User: A leucine set between two glycines in a loop marks the site on this target, a DUF1871 family protein from Sphingomonadaceae.

The target sequence is MTELDAIKMLLWKEWDPIGVNDDPNASGEYDAYAEQLYGMLSRGADDDELARHLSWCVTALIGLGADDAHSSSIARKAVAIHLCHARK

The starting design, an 80-residue minibinder, is QKKKKKKSKKKKQKIKKNFPKLLKIMIRIYKNNKGGKEAAYKIAYKLIKKRAKQLGIEEDDVEELVEELIERFDELIELQ

Backbone model:
Amino acid sequence: MTELDAIKMLLWKEWDPIGVNDDPNASGEYDAYAEQLYGMLSRGADDDELARHLSWCVTALIGLGADDAHSSSIARKAVAIHLCHARK
Amino acid sequence: QKKKKKKSKKKKQKIKKNFPKLLKIMIRIYKNNKGGKEAAYKIAYKLIKKRAKQLGIEEDDVEELVEELIERFDELIELQ
């Protein structure tokens, strides 16, 4: 599984700010966000920067109220994925 | 009673300010999904219901907001 694929799965399974992960027809909905996180991680972004980006996506792009604690949780998991894949 | 009504109107307007963002999501789902308009309508309901829950908006107002959003979506795709 590629790093990008793992990040896509993280956002689909655990982030899911819209609440659509029970609908396989929406499975690509978060792919662009995963690509953004992948790019940020590749440039050395830390979990704080990722968390702020995720909260911004929820408010600015999706139009929902952000959950900063959830954003931080997802960001930390994304960093862990990156570190695991960087050693391979 | 009157205070409740004014608070509800303010909450509904907060969601309506986000309609352009919600429409972009609906259009993306419509263009990328073989389920057509039905898939986009389901997304409209989910998005409005989730935001309404965050704001404490009642179910009757949710249905009204969903209908309004769907109407705007239908107008946009008919102009294409």

How do they meet?

Advisor: All structures and effects here are a model's predictions, plausible but unconfirmed by measurement. That leucine, target Leu64, touches Lys50 and Arg51 on the binder's second helix, which also lies along the target loop from Pro17 to Asp22. The binder's first helix reaches target Ile18, Glu29 and the stretch from Thr59 to Gly63. Each step edits the binder and is compared with the baseline, the best design so far.

User: What does K7S do in the first helix?

Advisor: Predicted affinity is about unchanged, so the baseline stays. Neither lysine nor serine makes a lasting target contact here, which probably explains why the charge is dispensable.

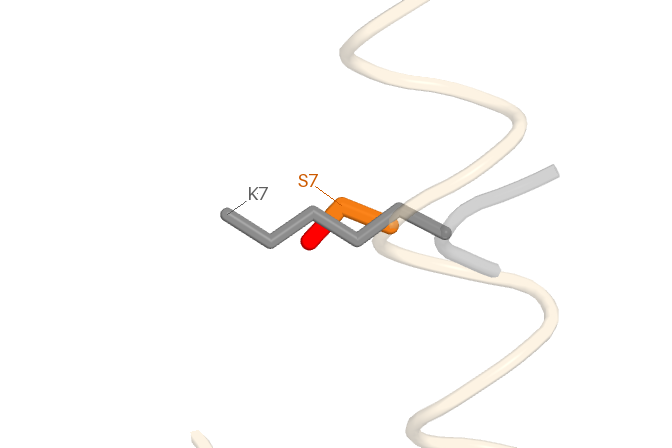
K7S is shown with the old side chain gray and the new one orange; target residues, blue in close-ups, are too distant to appear. These views use one predicted model apiece and draw its polar contacts as dashes; only those that persist from model to model count as bonds in the text.

User: And R51E, in the second helix?

Advisor: It ranks worse and is dropped. Binder Arg51 rests against target Leu64, whereas the glutamate variant cannot be placed reliably. Glutamate is shorter and oppositely charged, and either difference could matter.

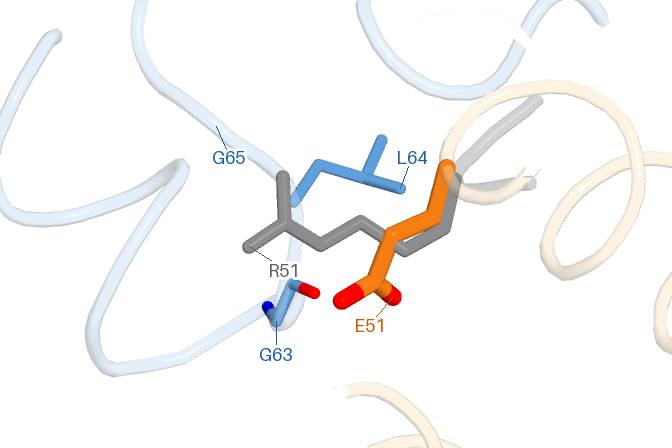
R51E is laid onto the earlier design's pose beside target Gly63, Leu64 and Gly65.

User: What about K21H, in the first helix?

Advisor: This edit is predicted to impair binding. Binder Lys21 hydrogen-bonds to the backbone of target Thr59 and Ala60 and leans on Ala60. With histidine the pose is uncertain; a short, mostly neutral ring may be unable to replace lysine's reach toward that helix end.

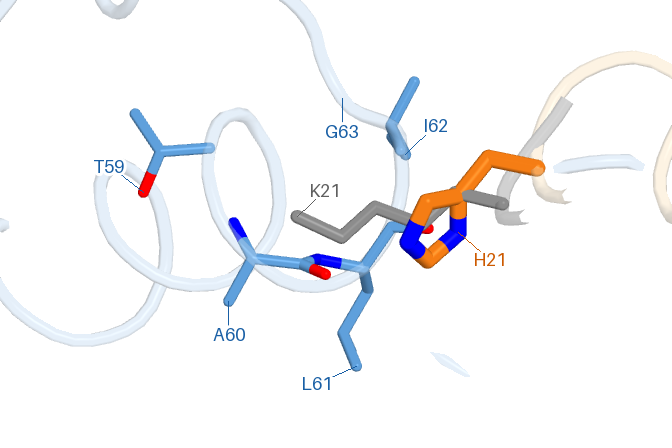
K21H appears with the target stretch from Thr59 to Gly63.

User: How does R28Q fare, further along that helix?

Advisor: Predicted affinity falls. Binder Arg28 forms a salt bridge with target Glu29, which neutral glutamine cannot reproduce. That loss is the likely cause, although the variant has no dependable pose to confirm it.

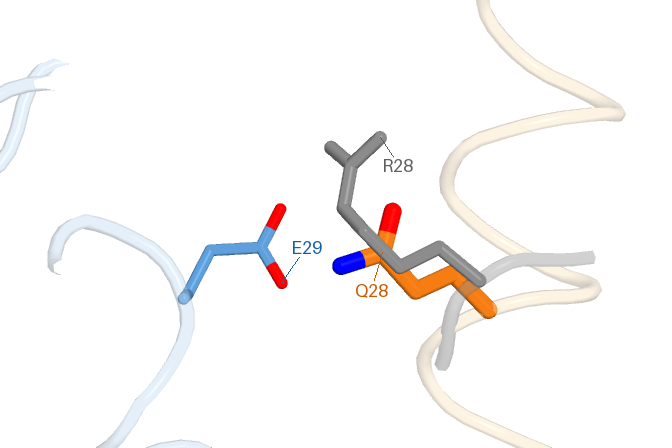
R28Q is shown beside target Glu29.

User: What happens with L47P?

Advisor: The design ranks worse. Binder Leu47 makes a hydrophobic contact with target Ile18, and with proline the binder's placement is unclear. Proline lacks the backbone hydrogen that a helix uses, so it may distort the second helix as well as remove packing.

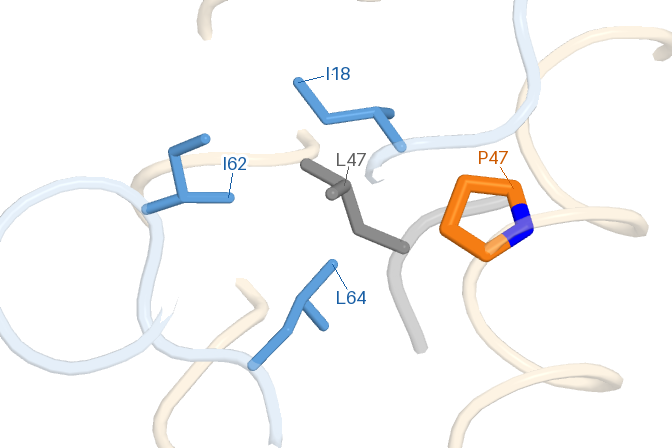
L47P is drawn with target Ile18, Ile62 and Leu64.

User: And I29K, in the first helix?

Advisor: Predicted affinity drops. Binder Ile29 lies against target Glu29. Lysine might seem a natural partner for that acid, yet no trustworthy pose emerges, suggesting that nonpolar packing suits this position more than added charge.

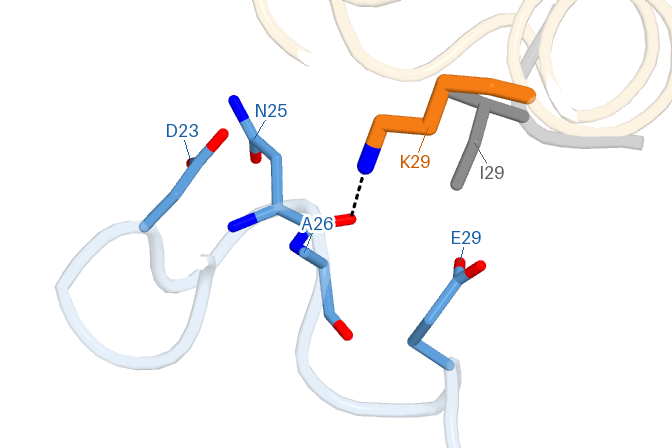
I29K appears near target Asp23, Asn25, Ala26 and Glu29.

User: What does I25V do on the same helix?

Advisor: The modelled interface improves, and this becomes the baseline. Binder Ile25 touches target Ile18 and Ile62; valine keeps only Ile62, while binder Leu22 gains contact with target Gly63. The smaller side chain may let the helix settle differently against the target.

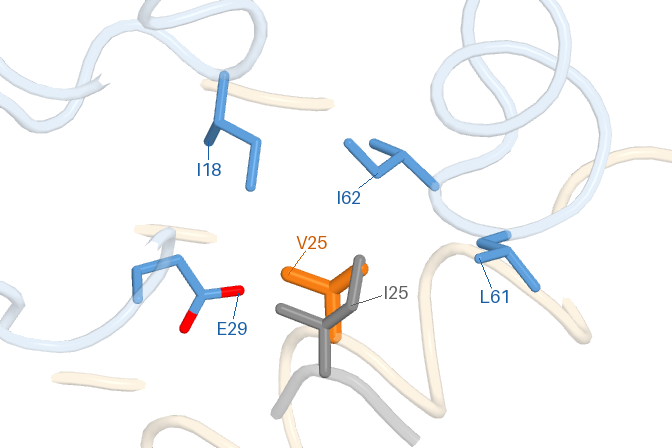
I25V is shown among target Ile18, Glu29, Leu61 and Ile62.

User: How about N18T, earlier in that helix?

Advisor: It ranks worse, so asparagine stays. Binder Asn18 sits against target Gly63, and the threonine variant has no well-defined pose. Threonine's branch near the backbone may fit poorly so close to the target loop.

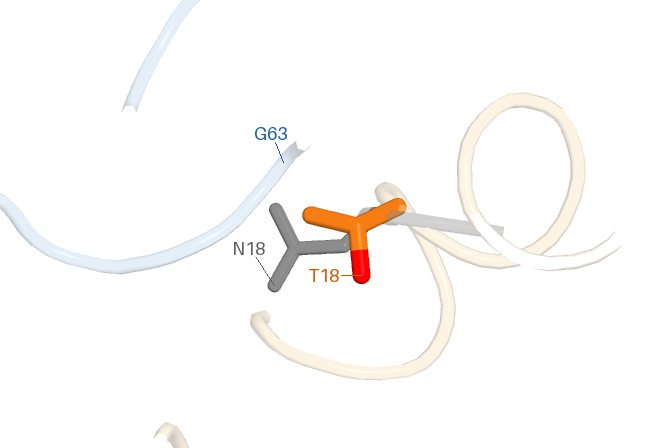
N18T is drawn beside target Gly63.

User: And K46S, in the second helix?

Advisor: The edit is predicted to impair binding. In the baseline, binder Lys46 hydrogen-bonds to the backbone of target Gly19 and forms a salt bridge with target Asp22. Serine is uncharged and probably too short to substitute, though the variant's pose is unresolved.

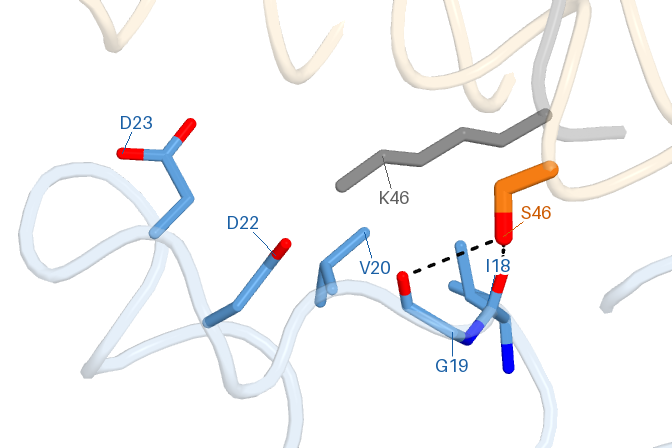
K46S appears with target Ile18, Gly19, Val20, Asp22 and Asp23.

User: What comes of L22F, in the first helix?

Advisor: Predicted affinity rises sharply, and L22F joins I25V in the baseline. Where leucine touches only target Gly63, phenylalanine spans Ile62, Gly63 and Leu64. Glycine leaves the backbone exposed, so a flat ring plausibly fits over it between the hydrophobic neighbours. Binder Asn18 also gains a hydrogen bond to the target's Gly63 backbone, and binder Lys46 gains contact with target Val20.

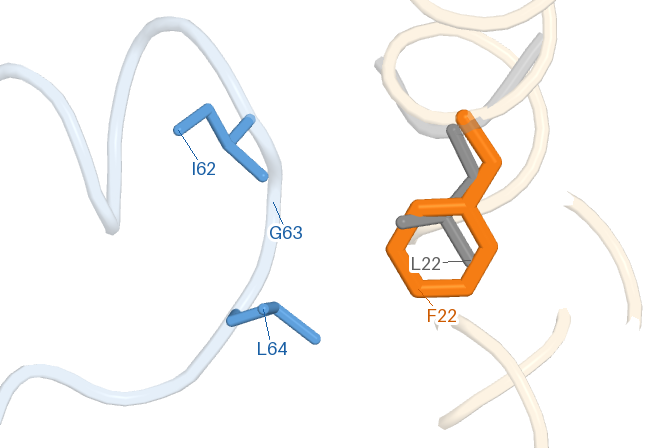
L22F is shown with target Ile62, Gly63 and Leu64.

User: What does R51T do?

Advisor: The modelled interface deteriorates badly. Binder Arg51 rests on target Leu64, but threonine only grazes it and Gly63. Binder Lys50 picks up target Ile18, without making up the difference. Arginine's long chain seems necessary to reach the leucine.

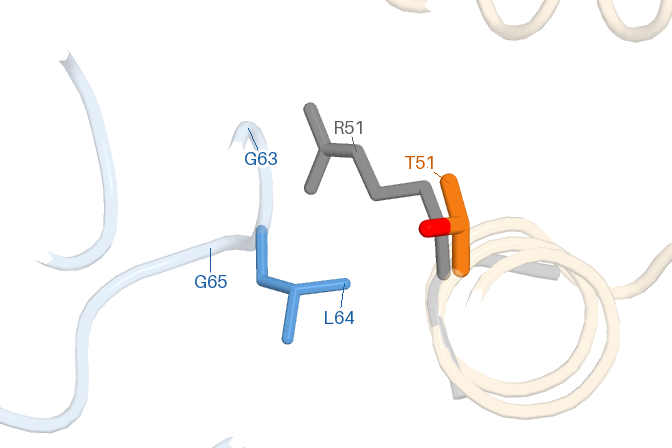
R51T is drawn beside target Gly63, Leu64 and Gly65.

User: And I43A, in the second helix?

Advisor: This step ranks better and is carried into the baseline. Binder Ile43 contacts target Val20, while alanine hardly reaches Val20 or Ile18. Elsewhere, binder Ala39 now meets target Asn25 and binder Lys21 regains its hydrogen bond to target Ala60's backbone, although binder Lys46 loses target Val20. Less bulk may let the surrounding residues seat better.

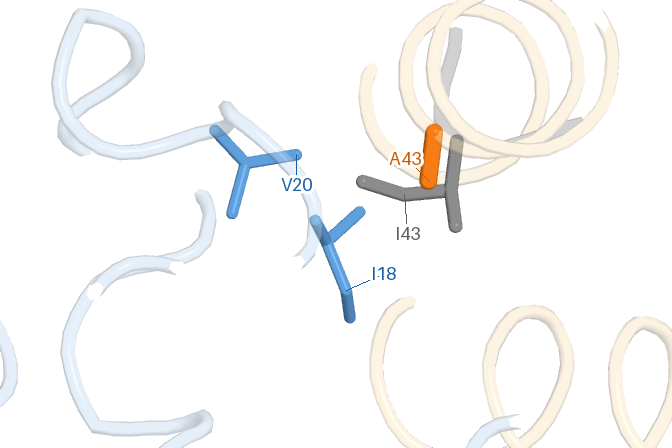
I43A appears with target Ile18 and Val20.

User: How does I29L compare?

Advisor: It ranks about level, so isoleucine stays. Leucine keeps the contact with target Glu29 and adds target Ala26, and binder Phe22 recovers a contact with target Ile62 that the current baseline lacks. The extra contacts bring no clear predicted benefit.

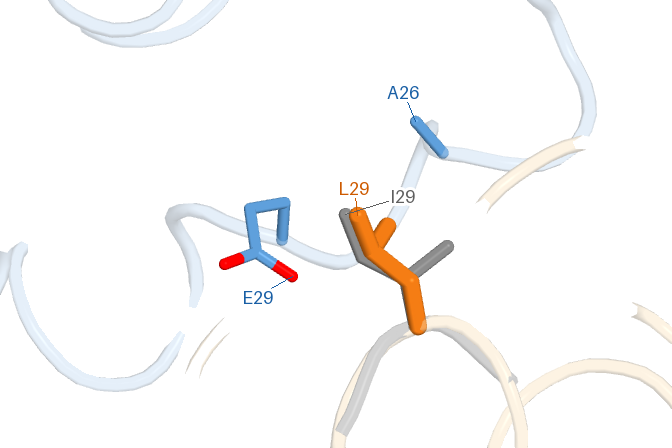
I29L is shown beside target Ala26 and Glu29.

User: What does R51T do now that I43A is present?

Advisor: Predicted affinity again falls steeply. Threonine merely brushes target Gly63 and Leu64, giving up arginine's packing on the leucine, and binder Asn33 loses its hydrogen bond to target Asn25's backbone. New contacts from binder Asn18, Lys21 and Val25 to target Gly63, Ile62 and Ile18, respectively, do not compensate.

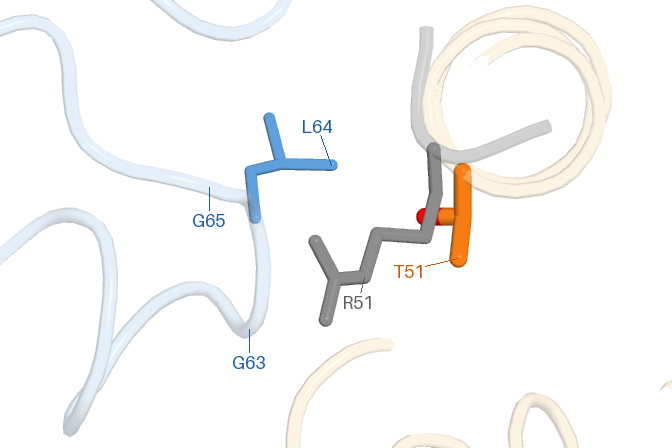
R51T appears with the target loop residues Gly63, Leu64 and Gly65.

User: What about K24A, in the first helix?

Advisor: Predicted affinity holds roughly steady, and the baseline is unchanged. Neither binder Lys24 nor its replacement engages the target consistently, so there is probably little to gain or lose.

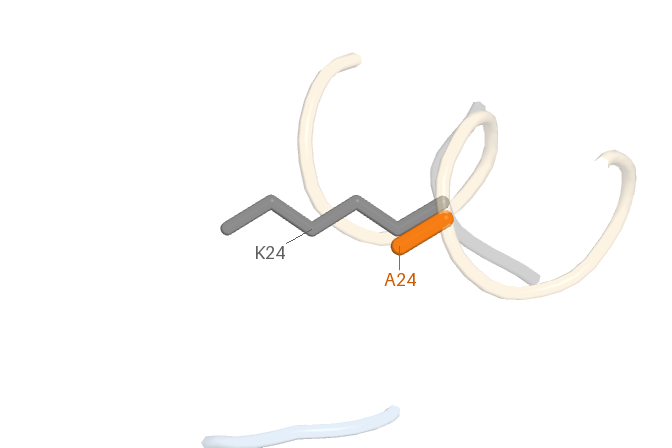
K24A is shown with no target residue near enough to draw.

User: And L47P on this baseline?

Advisor: It ranks far worse. Binder Leu47 now touches both target Ile18 and Leu64, linking two loops, and the proline variant again lacks a credible pose. Lost packing and a disturbed helix are both plausible causes.

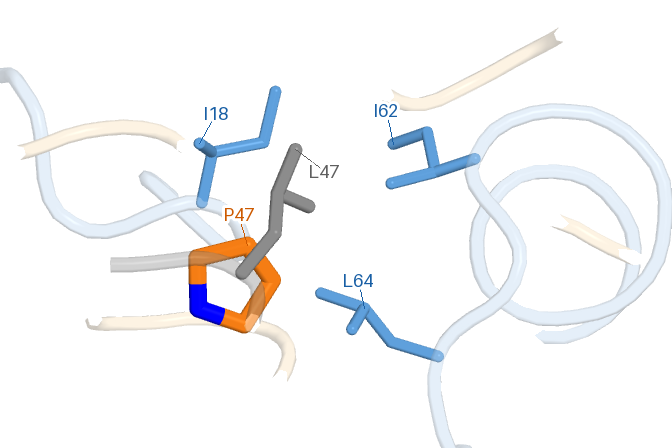
L47P appears among target Ile18, Ile62 and Leu64.

User: What does Q54I do in the second helix?

Advisor: The modelled interface deteriorates, so glutamine stays. Binder Gln54 lies against target Gly65 and hydrogen-bonds to its backbone; isoleucine's side chain cannot form that bond and finds no stable contact. Binder Asn18 and Lys50 also lose their bonds to the backbone of target Gly63 and Pro17, though binder Lys21 gains contact with target Ile62. Glutamine may help hold the wider interface in register.

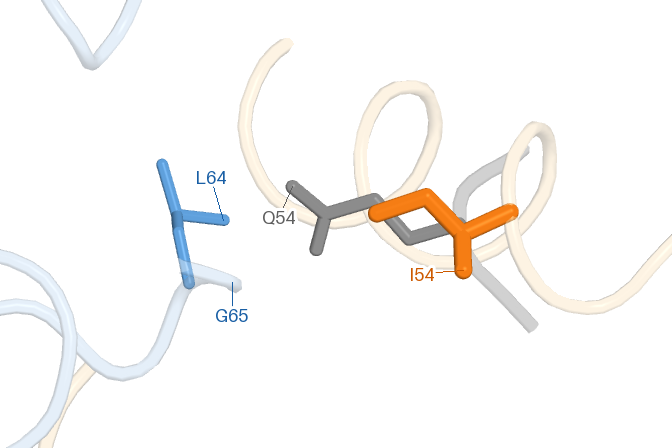
Q54I is drawn with target Leu64 and Gly65.

User: Which design comes out best overall?

Advisor: The one carrying L22F/I25V/I43A, which ranks far better than the start and has a confidently predicted interface.

Its sequence is QKKKKKKSKKKKQKIKKNFPKFLKVMIRIYKNNKGGKEAAYKAAYKLIKKRAKQLGIEEDDVEELVEELIERFDELIELQ

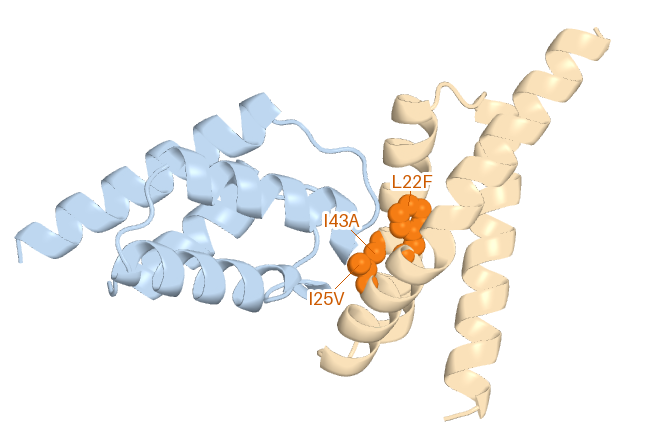
The whole final complex shows the target in pale blue and the binder in pale orange, with the L22F/I25V/I43A side chains as orange spheres.

User: What does this target want from a binder?

Advisor: The predictions favor close packing around target Gly63 and Leu64: an aromatic ring at binder position 22, a leucine at 47 that also reaches target Ile18, and the long arginine at 51. At binder positions 25 and 43 they prefer valine and alanine, respectively, to isoleucine, even though neither keeps a steady contact in the final complex. Binder position 29 accepts either isoleucine or leucine.

Around this core, they favor positive charges at binder positions 28 and 46, paired with target Glu29 and Asp22, and polar side chains that bond to the target's backbone: binder Asn18, Lys21 and Gln54. Binder Asn33 and Lys50 make such bonds too, but no edit tests them.

On the binder, the predictions argue against proline at 47, lysine at 29, glutamate or threonine at 51, and replacing the salt-bridging or backbone-bonding residues with shorter or nonpolar ones.